User: The target is a gammaproteobacterial DSP-PTPase phosphatase fused to an NAD+ kinase domain-containing protein, possibly just one domain of it: MKIFNKLFILGVVLAASMGCSPSKAPTLDTALIEQAQITNLTATDAASFTAGQPTEAQFQTLAEAGVKHIVNLRTAGELDWDEQAHVQSLGMEYHHIPVAGATGVNSDNARKLQQLLSGLDGEPVLVHCGSGNRVGALVALAEGETNGSDIEAAIAEGKRWGLTRLEPVVREKLSQ

The starting design is a 65-residue minibinder: MKFEDLSPQNQEEVKDLYRAIRDLLKAKYGKDILDDPELRAEAYELFKKGFGDKLGDYRPDFKKL

Where does it sit?

Reply: The binder's helix 1 runs from target T39 and N40, past the positively charged R74 and R134, to A102, V169 and E172. Helix 2 and a loop lie beside target R165 and P168. The structures are modeled, so every effect on binding is a prediction and not a measurement. Each design mutates the parent, the best binder so far, and is compared with it.

User: What do Q9→E and E12→Q do together?

Reply: In helix 1, Q9 rests against target T39, while E12 forms a salt bridge with target R74 near the like-charged E78. Predicted binding is reduced. The model cannot place this design reliably. Losing the salt bridge may matter, but the two mutations cannot be judged separately.

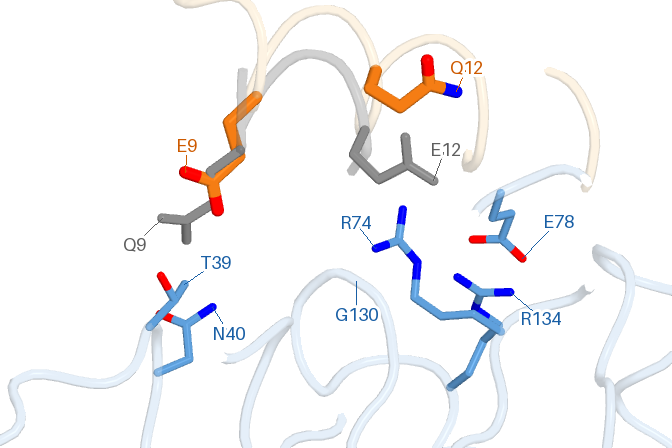
Q9→E and E12→Q near T39, N40, R74 and E78, with old side chains gray, new ones orange and target residues blue. Throughout, dashed lines are the polar contacts of just the one model drawn; the discussion ignores those that don't recur across predictions.

User: And D23→W?

Reply: D23, further along helix 1, lies against target A102. The mutation is expected to hurt. No dependable pose emerges, perhaps because the large indole ring is hard to fit beside that target loop.

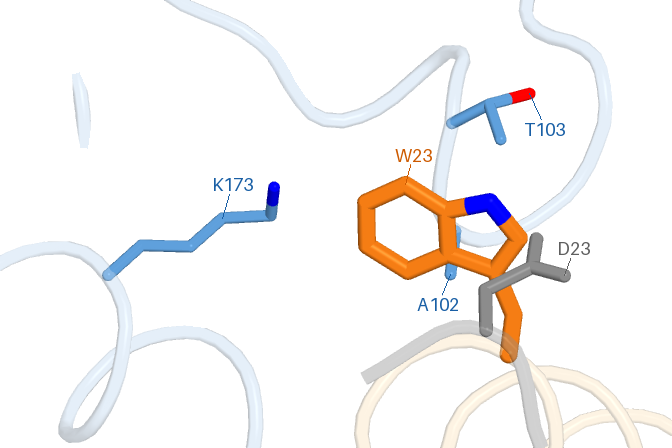
D23→W with target A102, T103 and K173.

User: What about R19→Y?

Reply: R19 in helix 1 has no lasting contact with the target. Tyrosine is expected to enhance affinity, and this design becomes the parent. Y19 makes no steady contact either, although binder D16 gains a hydrogen bond to target S131. Removing a positive charge may suit this arginine-rich site, but the contacts give no direct explanation.

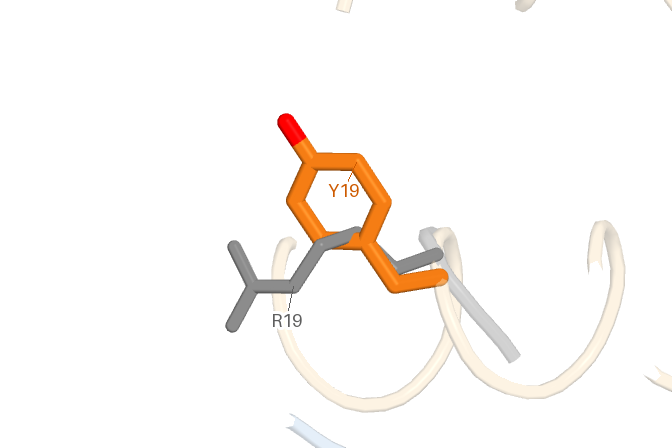
R19→Y, with no target residue close enough to be drawn.

User: How does L24→A fare?

Reply: L24 in helix 1 nestles against target V169 and E172. With alanine, the design is much less likely to bind, by the model. Its placement becomes uncertain, probably because a methyl group cannot cover the valine and the glutamate's carbon chain as leucine does.

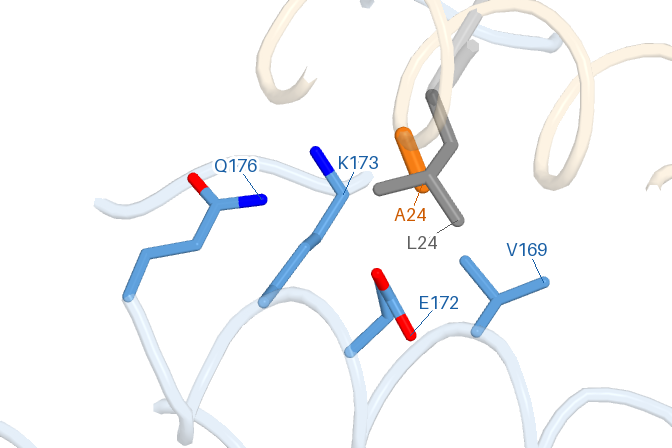
L24→A with target V169, E172 and K173.

User: What happens with Q9→H and F51→E?

Reply: In this parent, Q9 hydrogen-bonds to target N40, and F51 in helix 2 leans on target R165. The predicted effect is strongly negative. No convincing complex forms. Glutamate could in principle pair with arginine, but it gives up a broad aromatic surface, and histidine may miss the hydrogen bond. Either could be responsible.

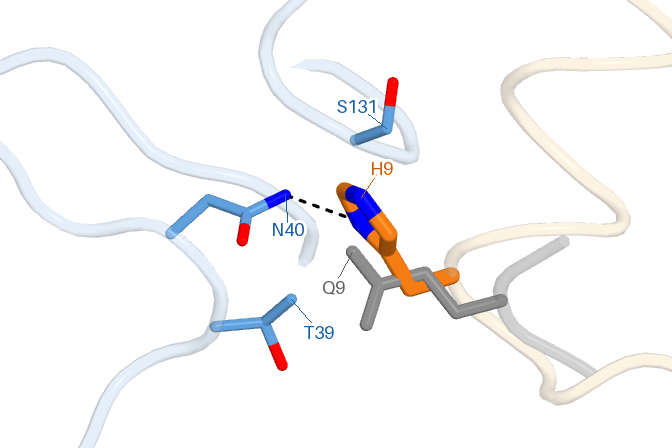
Q9→H with target T39, N40 and S131.

User: And L17→F?

Reply: L17 in helix 1 sits against target R165 and L166. Phenylalanine is expected to reduce affinity sharply. The model finds no trustworthy arrangement, which suggests that a rigid ring fits this spot poorly even though it is hydrophobic like leucine.

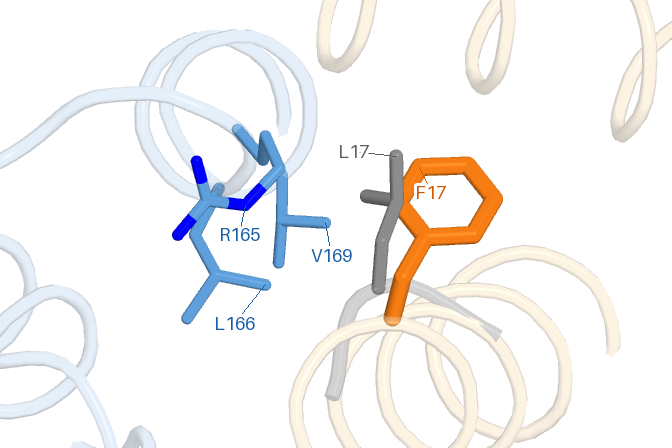
L17→F with target R165, L166 and V169.

User: What does D23→G do?

Reply: D23 now contacts target T103. Predicted binding is greatly improved, making this the new parent. G23 only grazes target A102, while binder A20 gains contact with target L166. Glycine usually destabilizes a helix, but here removing the side chain may let helix 1 settle closer to the target.

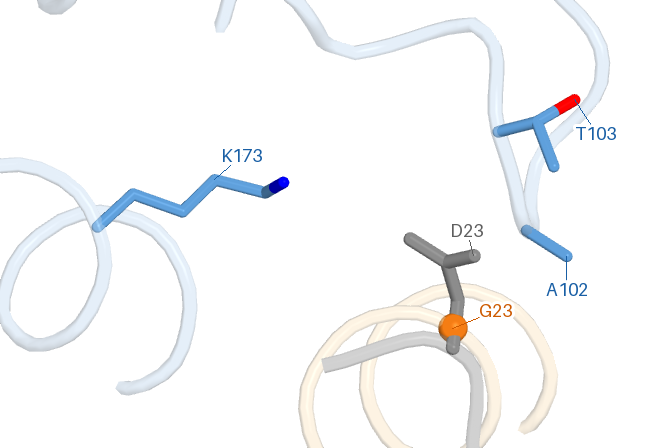
D23→G with target A102, T103 and K173.

User: And L24→G?

Reply: L24 still covers target V169 and E172. This mutation is expected to hurt badly. As with alanine, there is no reliable pose, consistent with this position needing enough side chain to reach the target helix.

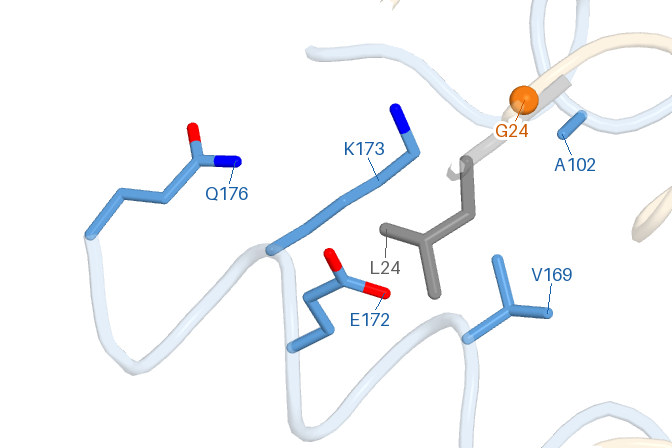
L24→G with target V169, E172 and K173.

User: What about L46→M with G50→K?

Reply: Both are in helix 2. L46 brushes target P168 and E172, and the backbone of G50 hydrogen-bonds to target R165. Predicted binding is greatly reduced. The binder's position is unresolved. Lysine may crowd a close backbone approach and repel the arginine, though methionine could also contribute.

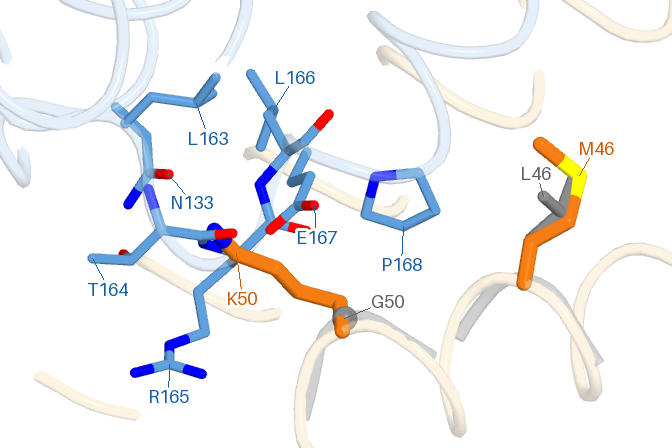
L46→M and G50→K laid onto the earlier design's pose, with target R165, L166, E167 and P168.

User: How do A27→E and K54→D fare together?

Reply: A27 in helix 1 has no steady target contact, and K54 in the loop lies against target R165, positive beside positive. The pair is expected to help, and both mutations are carried forward. E27 forms a salt bridge with target K173. D54 stays against R165 and forms one there, although binder L17 loses contact with that arginine. Better charge matching is the likely reason, with each mutation's share unknown.

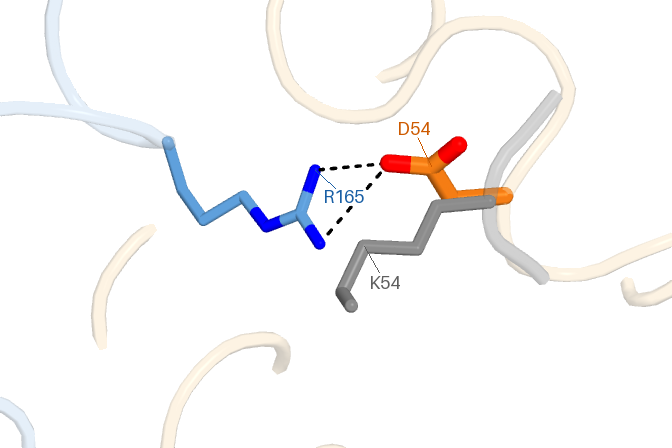
K54→D with target R165.

User: And D16→N?

Reply: D16 in helix 1 hydrogen-bonds to target S131 and forms a salt bridge with target R134. The predicted effect is negative. N16 only skims target R134 and L166, and the binder also loses Q9's hydrogen bond to target N40 and A20's contact with target L166. Asparagine is about the same size as aspartate, so the charge probably matters.

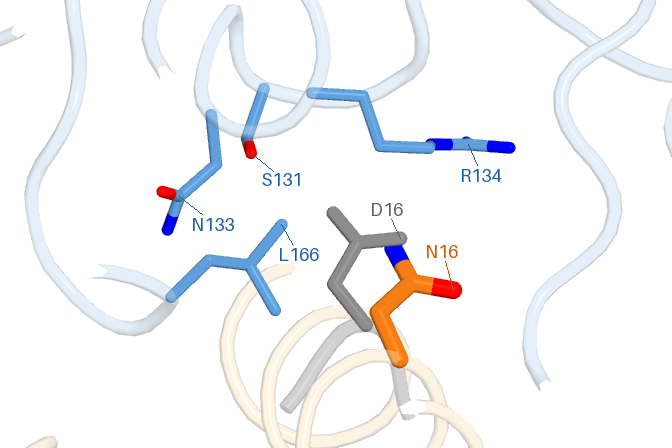
D16→N with target S131, N133, R134 and L166.

User: What do G23→D and D54→E do?

Reply: G23 lightly contacts target A102, while D54 both rests on target R165 and pairs with its charge. Together the mutations are expected to reduce affinity substantially. D23 meets target A102 and T103 and forms a salt bridge with K173, but binder A20 loses target L166. E54 keeps the salt bridge without the packing. The earlier comparison at position 23 points toward aspartate as a cause, though E54 may add to it.

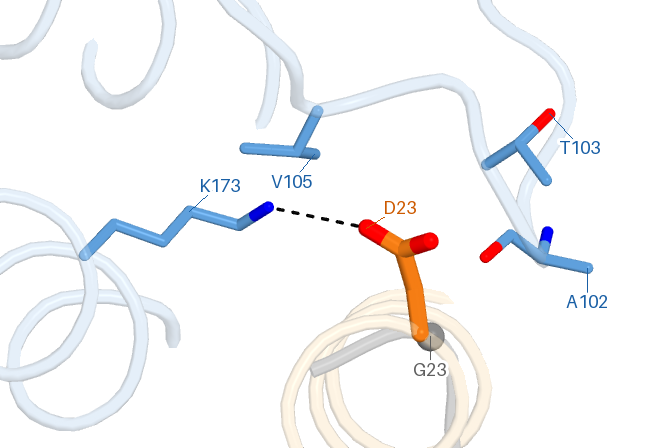
G23→D with target A102, T103 and K173.

User: What about L46→Y?

Reply: L46 makes only glancing contact with target P168 and E172. Predicted binding is essentially unchanged, so the parent stays. Y46 lies more fully against both residues, suggesting that there is room here but little to gain from filling it.

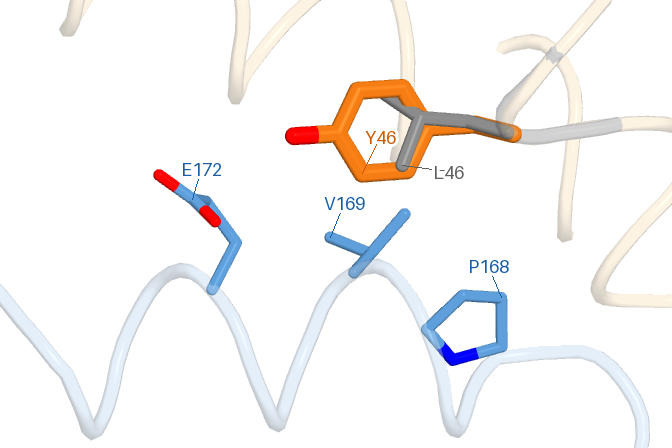
L46→Y with target P168, V169 and E172.

User: And L24→Y with G50→Y?

Reply: L24 rests on target V169 and E172, and G50 just reaches target R165 and P168. By the model, this design is far less likely to bind. It has no well-defined pose. Either ring might crowd the interface, and this pair alone cannot show which.

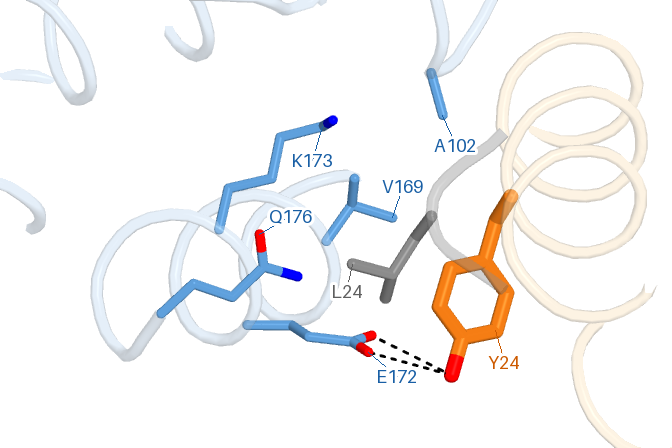
L24→Y with target V169, E172 and K173.

User: What does G50→Y do alone?

Reply: It replaces the same glycine at the edge of target R165 and P168. The predicted effect is severely negative. Again the binder cannot be placed with confidence, so this mutation could by itself account for the pair's result. Helix 2 probably passes too close to the target here for a large side chain.

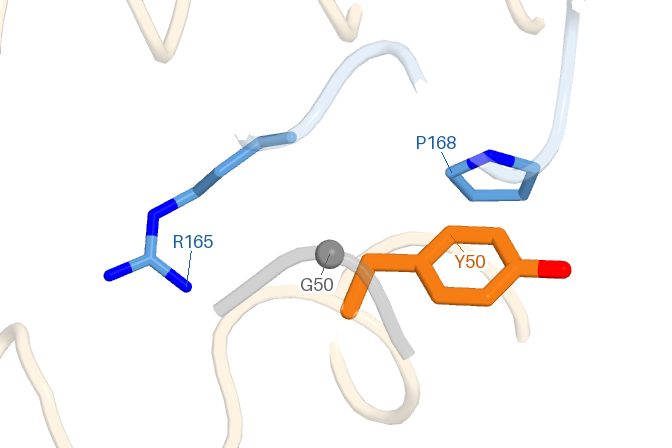
G50→Y with target R165 and P168.

User: How about G23→W?

Reply: G23 has only its faint contact with target A102. Tryptophan is expected to hurt considerably. W23 reaches target A102, V169, E172 and K173. Binder D16 gains contact and a hydrogen bond with target N133 but loses its salt bridge to R134. Binder L17 and A20 both leave target L166, and binder K15 comes near the like-charged target R74. The ring seems to make its own contacts by displacing the rest of the helix.

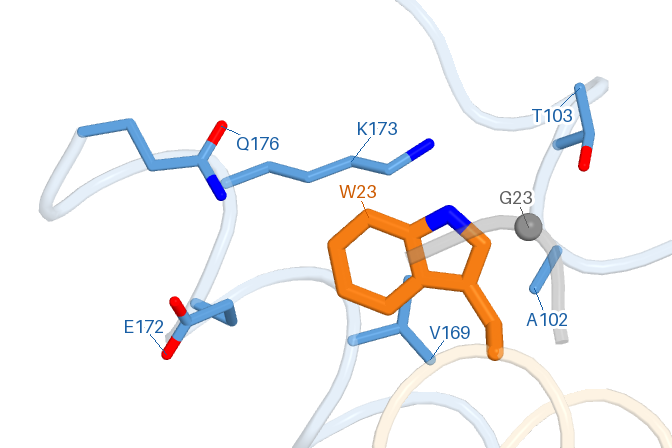
G23→W with target A102, V169, E172 and K173.

User: And L24→Y alone?

Reply: The leucine it replaces lies on target V169 and E172. Predicted binding is about the same, and the parent is kept. Y24 preserves those contacts, reaches target K173 and hydrogen-bonds to E172, while binder K28 loses its salt bridge to E172. These changes may cancel out. The result also points to G50→Y as the trouble in the earlier pair.

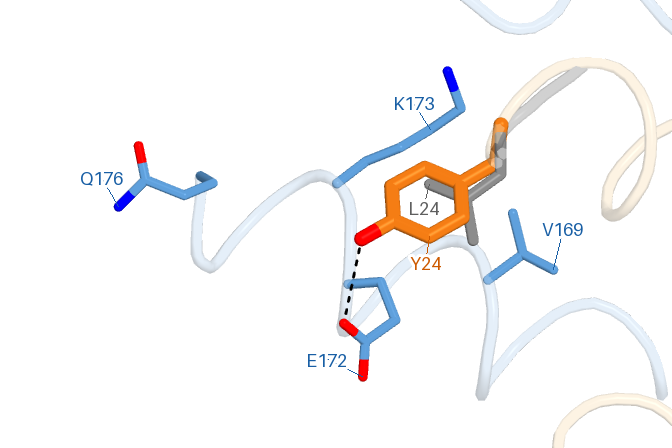
L24→Y with target V169, E172 and K173.

User: What about F51→I?

Reply: F51 lies against target R165. Isoleucine is expected to reduce affinity. I51 makes a backbone hydrogen bond to R165, but the side-chain packing is gone. A flat aromatic ring probably suits the arginine better than a branched aliphatic group does.

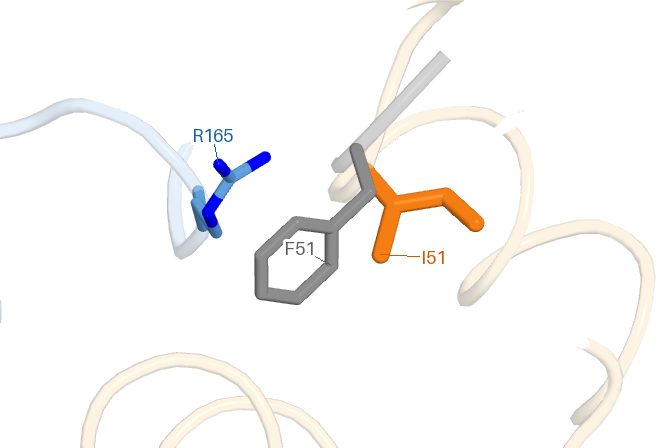
F51→I with target R165.

User: Which design is best overall?

Reply: It is the one carrying R19→Y, D23→G, A27→E and K54→D: MKFEDLSPQNQEEVKDLYYAIRGLLKEKYGKDILDDPELRAEAYELFKKGFGDDLGDYRPDFKKL

Its predicted binding is greatly improved over the start, and its interface is modeled with confidence. In this complex, Y19 also lies against target G101 and A102.

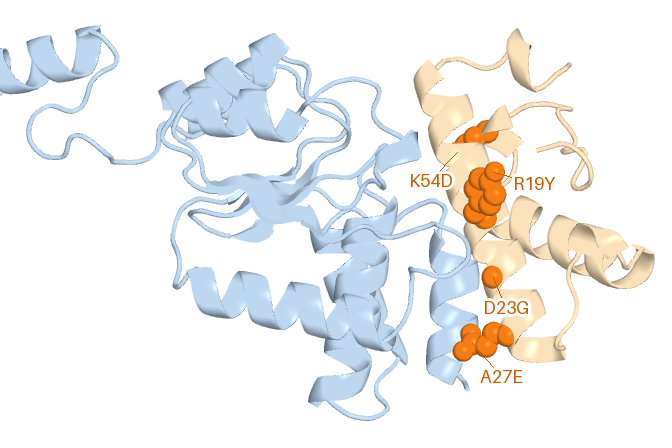
The whole final complex, with the target pale blue, the binder pale orange and side chains that differ from the start as orange spheres.

User: So what does this target want from a binder?

Reply: The predictions favor acidic side chains facing the target's positive charges: binder E12 at R74, D16 at R134, E13 and D54 at R165, and E27 at K173. The evidence is clearest for D16, since E12, E27 and D54 change only alongside other mutations and E13 is never varied.

They also favor well-fitted nonpolar contacts, with binder L17 and A20 on target L166, leucine or tyrosine at 24 on target V169 and E172, and F51 against target R165. Tyrosine is preferred to arginine at binder position 19, and glycine is favored at 23 and 50, where the helices appear to pass close to the target.

The changes to avoid, by these predictions, are adding bulk at 23 or 50, putting phenylalanine at 17, shrinking 24, neutralizing 16 and replacing the ring at 51. Extra contacts alone are not expected to help, especially when they cost the binder its fit against target L166.